Q: What is the target, and where does the binder sit?

A: It is a DUF4262 domain-containing protein from Acidimicrobiales. The site consists largely of loops and helical segments, rich in proline and other nonpolar residues, with some charged side chains among them.

Q: The target sequence is: MVDDDVFPDRSMELRDKFAWMIETNGWLLEPVPARTDIDPPIPGYSYTIGFEQTFGFPEVLIVGLKPVHARGLAGLLADMLRGGTQIPVGELFRGLYDGEQRAALLPVEVEPMLDMFTSATAWYRDEPFRVVQLAWPDRVGWLPWESGFDPALAAVQLVLGDPPA

The starting design, a 90-residue minibinder, is: SFAHAKNTLPGPSQEEMKAALAARLKELEGKKLSPKLEKKKKKLEKEVKAFDKADIKDEKKFLRIMAKYAIEIQQLLWIDEEDAEAEAQQ

Predicted starting complex, target first:
């Protein structure tokens, strides 16, 4: 184990904050802002930290929504998991928001994308963690892999997980 | 990395993408924003209108610019989607 200069005081302070949030609420949401000043541009995204240890469920990645909205959706999923509701992965489901909108949790192959989840990697250290992407529909109700999906949202909600068959 | 994105269906044409972007820009027209965000909106409107008129033959360059504007427009429209959640109870 290297000494304290490999883990600077700021990283220890962040780890204490994460521990408090996960101990208090069971999970936290890590937002990553959009970057349109780089090539290629990247949409904003958020992911949970704590779902794996608290619920035995993959962390939830949400691409293209504001962090406050993403937190609300992750909270609905956490409430379902706390209540013992089984949530399908790799299949369409309804009832996350108001009962009518379709959504899906898509399995993500995490290894080639670890650089997107740096705070989760720092938190879990040597322990692997899983990720599913929550795919949300456009205004008409199409999901991003469906041919009717709004072309103006294609770069906003990039699909990193495996769509259902 | 987003290089692994799986939006895998045959994509829309450049003209279809521009039309979708223009439609989103039109939604932004009637949206009231703070003075700071109104400045951002006006700058974005000018840039997107120039992009709509441009003939960009390099497909990679086109897609990069399209992505930039799609993301920026959607960020400003998010305030409207939050308001729409309140209206979904009608």
């Amino acid at each position: 184990m290297v000494d304290d200069d490999v883990f600077p005081d700021r990283s220890m302070e962040l780890r204490d904050k994460f521990a408090w949030m996960i101990e208090t609420n069971g999970w936290l949401l890590e937002p990553v802002p959009a970057r349109t000043d780089i090539d290629p541009p990247i949409p904003g995204y958020s992911y949970t930290i704590g779902f794996e240890q608290t619920f035995g469920f993959p962390e939830v990645l949400i691409v293209g929504l504001k962090p406050v909205h993403a937190r609300g959706l992750a909270g609905l999923l956490a409430d379902m998991l706390r209540g013992g509701t089984q949530i399908p992965v790799g299949e369409l489901f309804r009832g996350l928001y108001d009962g009518e909108q379709r959504a899906a949790l898509l399995p993500v192959e995490v290894e080639p994308m670890l650089d997107m989840f740096t705070s989760a990697t720092a938190w879990y250290r040597d322990e692997p963690f899983r990720v599913v992407q929550l795919a949300w529909p456009d205004r008409v109700g199409w999901l991003p892999w469906e041919s009717g999906f709004d072309p103006a949202l294609a770069a906003v909600q990039l699909v990193l997980g495996d769509p259902p068959a | 990395s987003f290089a692994h994105a799986k939006n895998t269906l045959p994509g829309p044409s450049q003209e279809e993408m521009k039309a979708a972007l223009a439609a989103r820009l039109k939604e932004l027209e009637g949206k009231k924003l703070s003075p700071k965000l109104e400045k951002k909106k006006k700058k974005l409107e000018k840039e997107v209108k120039a992009f709509d008129k441009a003939d960009i033959k390099d497909e990679k360059k086109f897609l990069r610019i399209m992505a930039k504007y799609a993301i920026e427009i959607q960020q400003l429209l998010w305030i409207d989607e939050e308001d729409a959640e309140a209206e979904a109870q009608q």

How should I read the results?

A: Every structure and outcome here is a computed prediction, untested by experiment. Each variant is compared with the template, the best design so far, and mutations are always in the binder.

Q: What happens with R24L and D80G?

A: R24, in helix 2, rests on target A152 near the like-charged R139, while loop residue D80 has no steady contact. The variant scores far below the template. L24 only grazes A152, and binder I71 loses target P41. Arginine's packing may outweigh the repulsion, or glycine may loosen the loop.

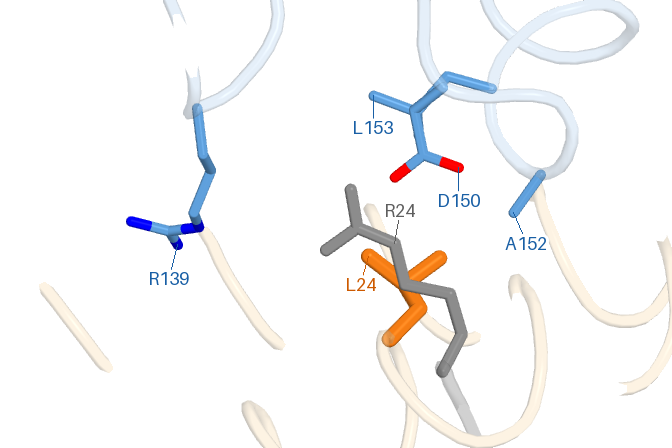
R24L beside target R139, D150, A152 and L153, with the old side chain gray, the new one orange and target residues blue. These views use one predicted model apiece and draw its polar contacts as dashes; the text follows the consensus of the predictions, so the two can differ.

Q: What about H4I with E82W?

A: H4, in helix 1, touches target M113; E82, in helix 5, has no lasting partner. The pair is predicted to impair binding severely. The binder shifts, I4 loses contact, and W82 lies against target P31, V32, P33, G44 and P67. That new patch apparently cannot offset the disturbance around helix 1.

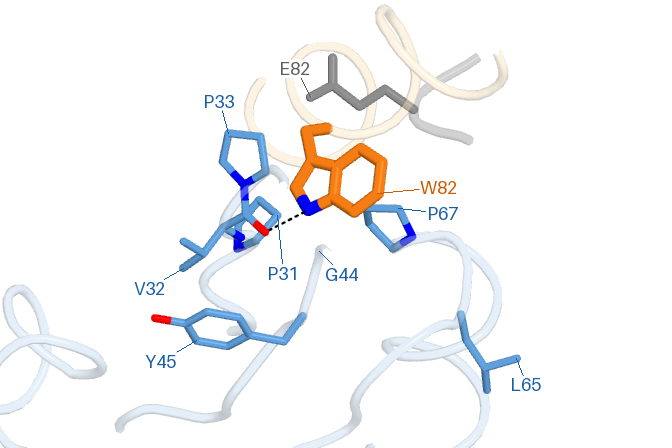
E82W near target P31, V32, P33, G44 and P67, with the old binder laid onto the new pose.

Q: And F2Y with R64A?

A: F2, in helix 1, nestles among target I42, P43, Y45, V63, M116, L158 and L160. R64, in helix 4, meets target D39. This variant scores about level with the template, which stays. Y2 retains I42, M116 and L158, and A64 only brushes the target, so the long arginine seems dispensable.

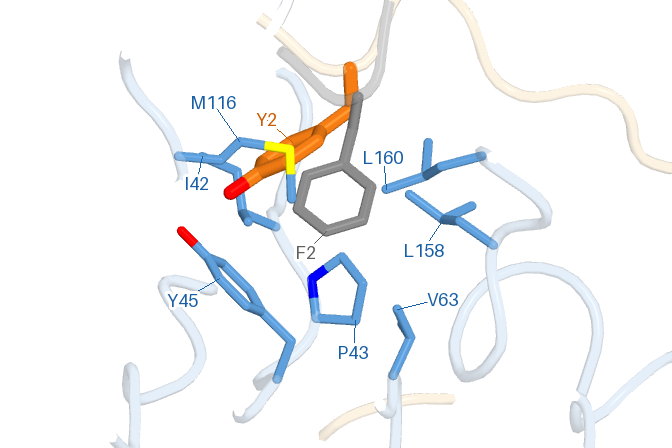
F2Y among target I42, P43, Y45, V63, M116, L158 and L160.

Q: What if F2Y comes with A20L?

A: F2 starts in that same nonpolar patch, and A20, in helix 2, lies against target P151 and A152. A much weaker binder is expected. Y2 now touches target P40 and L158, and L20 keeps only P151. Since F2Y is tolerated alongside R64A, suspicion falls on leucine being too bulky here.

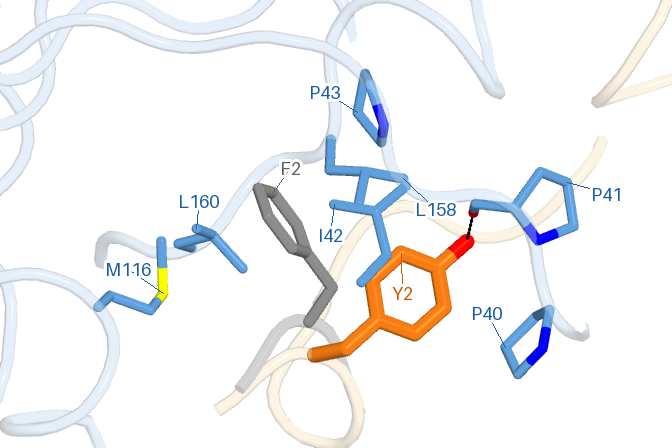
F2Y with target P40, I42, M116, L158 and L160.

Q: How do E72F and D80G fare?

A: E72, in helix 4, hydrogen-bonds to target T36, while D80 has no regular partner. The variant underperforms badly in silico. Phenylalanine cannot make that bond and hardly reaches T36. This could explain the drop, but D80G also appears in an earlier poor variant.

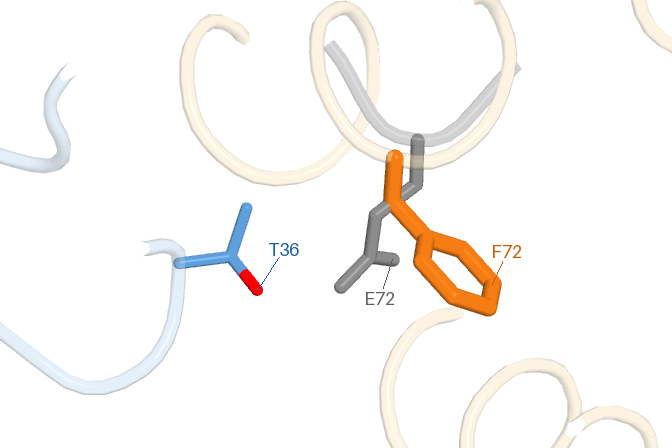
E72F beside target T36.

Q: What do A20T and A70M do?

A: A20 sits on target P151 and A152, and A70, in helix 4, lightly touches target A152 and V156. The result is far inferior by the score. T20 keeps its partners and M70 settles on A152, so the contacts do not explain it. Crowding around A152 is one possibility.

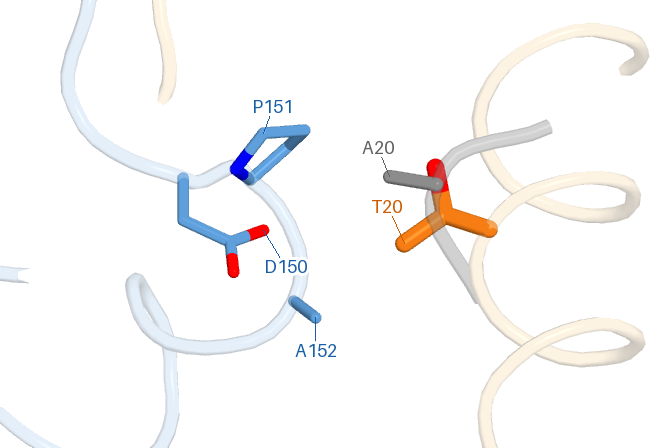
A20T next to target D150, P151 and A152.

Q: And R64L with D80K?

A: R64 leans on target D39, and D80 holds nothing steadily. This variant scores well below the template, a large drop. L64 moves to target P40, while K80 finds no partner. Because alanine is tolerated at 64, the charge reversal at 80 is the likelier cause.

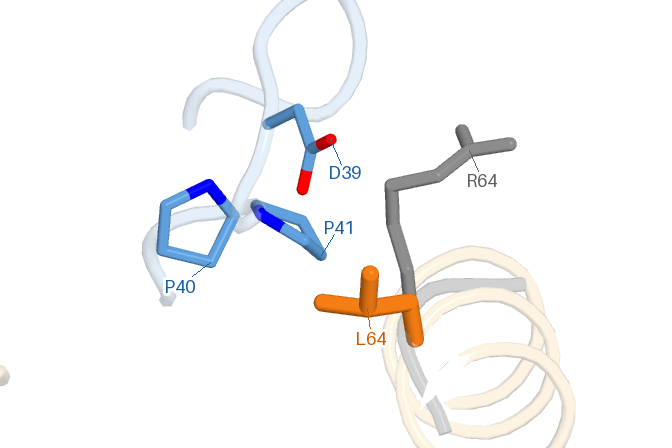
R64L near target D39, P40 and P41.

Q: What comes of F2L with A20L?

A: F2 fills the patch around target Y45 and L158, and A20 meets target P151 and A152. Binding is predicted to be greatly impaired. L2 has just a faint contact with target L160, and L20 again loses A152. Both the vacated patch and the added bulk plausibly contribute.

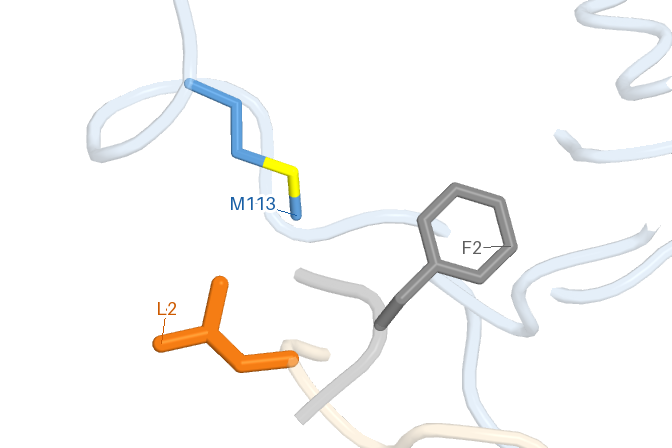
F2L with target M113, the old binder laid onto the new pose.

Q: What about K6M and P12Y?

A: K6, in helix 1, makes a backbone hydrogen bond with target V159 and a salt bridge with target D162. Loop residue P12 rests on target P151. The variant outperforms the template in silico and replaces it. M6 lies against target P40 and P41, while Y12 covers target P151 and A154 and hydrogen-bonds to the F149 backbone. Binder P10 also gains target W145. Tyrosine's broad ring and extra bond may secure the loop, though neither mutation is isolated.

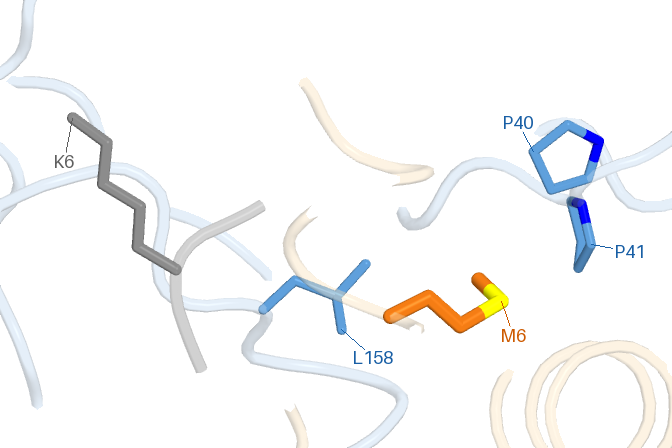
K6M near target P40, P41 and L158, with the old binder laid onto the new pose.

Q: On that template, what do E16V and D80E do?

A: E16, in helix 2, skims target P151, and D80 now skims target K66. This is expected to be a far weaker binder. V16 grazes target A154, E80 has no steady contact, and the pose shifts, with binder F2 losing target Y45. Why such peripheral mutations move the binder is unclear.

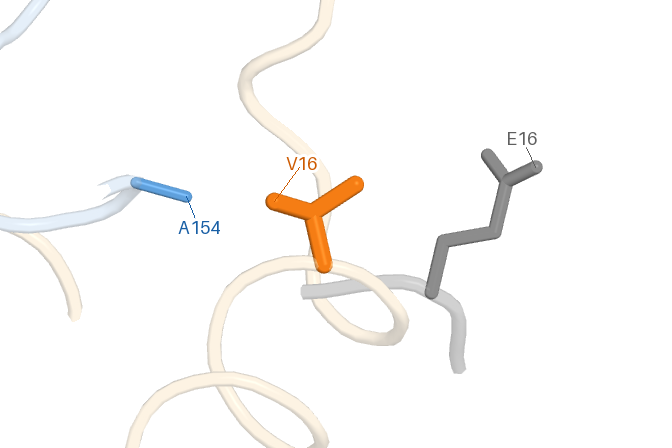
E16V beside target A154, with the old binder laid onto the new pose.

Q: And A5N with I71K?

A: A5, in helix 1, lightly contacts target L158, V159 and L160; I71, in helix 4, sits against target T36 and P43. The variant scores far below the template. The binder cannot be placed reliably, so its new contacts are unknown. Polar or charged groups probably suit these mostly nonpolar surfaces poorly.

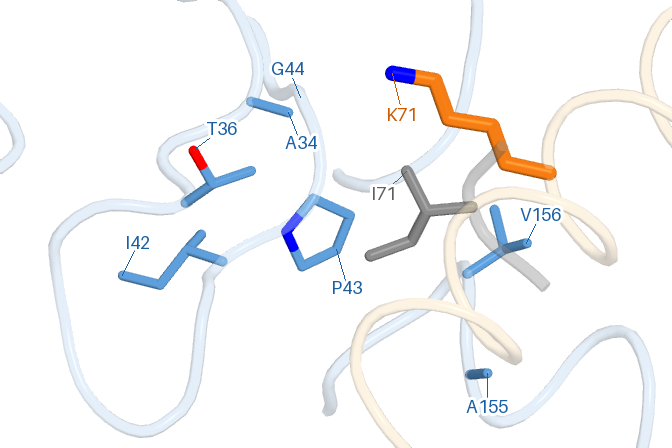
I71K with target A34, T36, I42, P43 and V156.

Q: How do P10N and R64N compare?

A: Loop residue P10 touches target W145, and R64 forms a salt bridge with target D39 while resting on target P40. Predicted binding is essentially unchanged, and the template stays. N10 loses contact, but N64 hydrogen-bonds to D39 and lies against P40 and P41. Either both mutations matter little or their effects cancel.

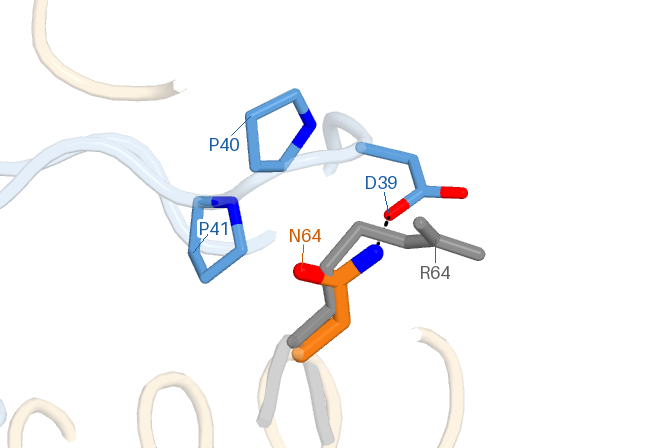
R64N beside target D39, P40 and P41.

Q: What happens with E16A and E72N?

A: E16 grazes target P151, and E72 hydrogen-bonds to target T36. The variant is neither superior nor inferior by the score and is not kept. A16 still grazes P151, and N72 preserves the bond. That suggests threonine's hydroxyl needs a polar partner, not necessarily a charged one.

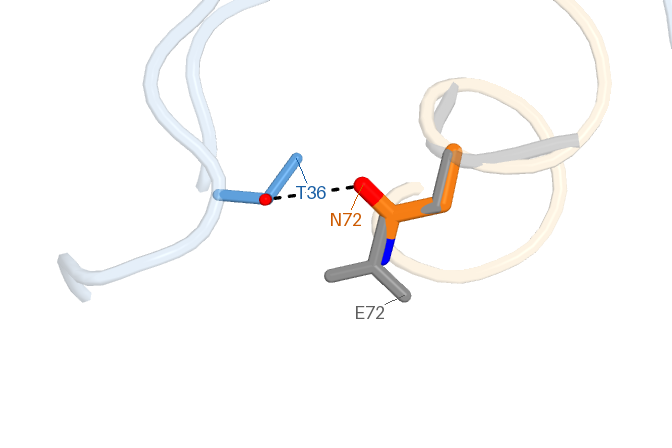
E72N next to target T36.

Q: And G11K with W78D?

A: Loop residue G11 has no steady partner. W78, in helix 4, lies over target G64, L65 and K66, with a backbone hydrogen bond to K66. The pair is predicted to improve binding, and both mutations join the template. K11 makes no lasting contact, D78 keeps the bond and packing with K66, and binder I71 regains target P41. A small acid may suit the nearby lysine better than tryptophan does, although replacing glycine could also steady the loop.

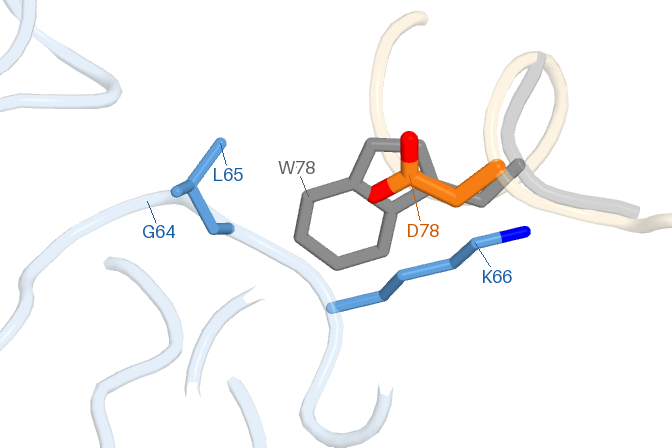
W78D beside target G64, L65 and K66.

Q: What do M66F and Q74N give?

A: Both are in helix 4, where M66 brushes target P151 and A152, and Q74 rests on target V156. The variant roughly matches the template in silico and is set aside. F66 only skims target P151 and A155, while N74 retains V156, so the shorter amide appears sufficient.

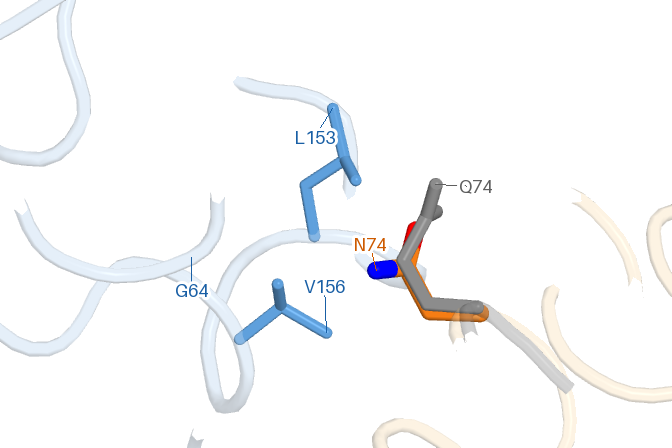
Q74N with target G64, L153 and V156.

Q: What about R24F with Q74N?

A: R24 lies along target A152 and L153, near target R139, and Q74 touches target V156. The variant is greatly inferior by the score, and no dependable binding position emerges. Since Q74N is tolerated alongside M66F, R24F is the likelier cause. A rigid ring may be unable to mimic arginine's long, flexible chain.

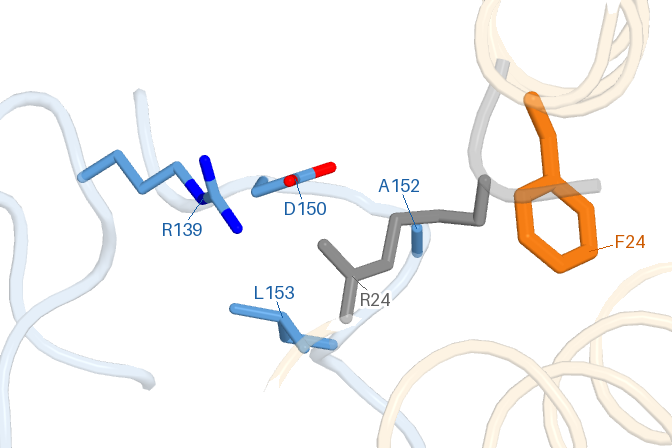
R24F near target R139, D150, A152 and L153.

Q: And M66F with Q75N?

A: M66 has glancing contact with target P151 and A152, as Q75, also in helix 4, does with target A34. The variant scores about the same as the template, which is retained. F66 now presses on target P151 and A155, binder A70 gains target A152, and N75 remains marginal. The added packing brings no evident benefit.

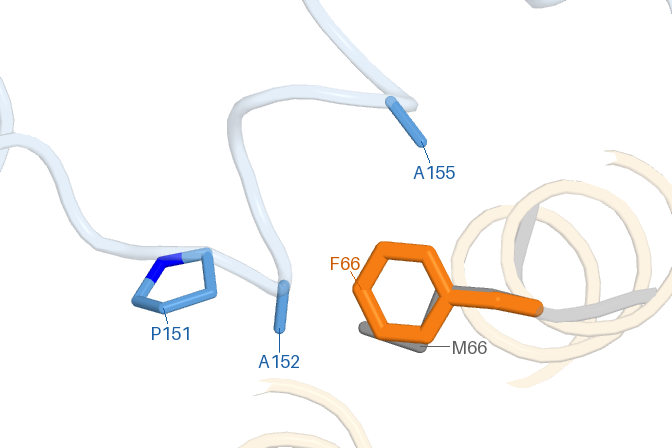
M66F beside target P151, A152 and A155.

Q: Which design is best overall?

A: The one carrying K6M, G11K, P12Y and W78D, which scores above the start and has a confidently predicted interface. Its sequence is: SFAHAMNTLPKYSQEEMKAALAARLKELEGKKLSPKLEKKKKKLEKEVKAFDKADIKDEKKFLRIMAKYAIEIQQLLDIDEEDAEAEAQQ

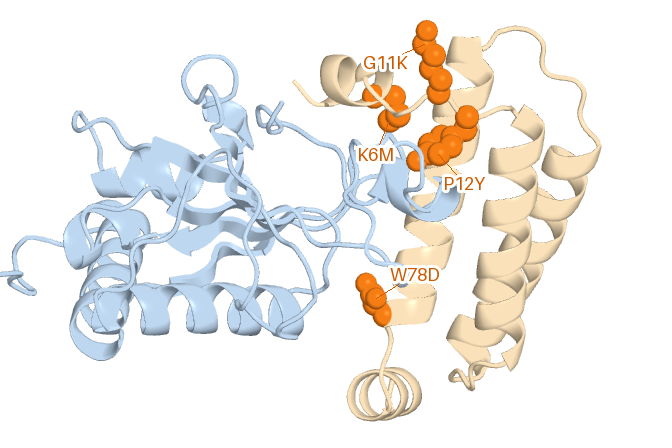
The final complex, with the target pale blue, the binder pale orange and side chains that differ from the start as orange spheres.

Q: What does this target want from a binder?

A: The predictions favor nonpolar packing supported by polar contacts. An aromatic residue at binder position 2 occupies the patch around target I42, M116 and L158, and binder A5 and M6 also end up against L158. Binder Y12 covers target P151 and A154 and bonds to the F149 backbone, while binder I71 sits on target T36, P41 and P43. Facing target A152, the favored residues are a small alanine at 20 and a long arginine at 24.

Among polar contacts, they favor a hydrogen-bonding side chain at 72 for target T36, and aspartates at 78 and 80 near target K66, with which D80 finally forms a salt bridge. Binder E27 pairs with target R139, though no variant probes it. Positions 64, 66, 74 and 75 tolerate some substitutions.

The predictions argue against enlarging A20, making 24 or 72 hydrophobic, putting leucine at 2, placing polar groups at 5 and 71 together, or replacing D80, even with glutamate. Because the mutations come in pairs, each single-position preference remains an inference.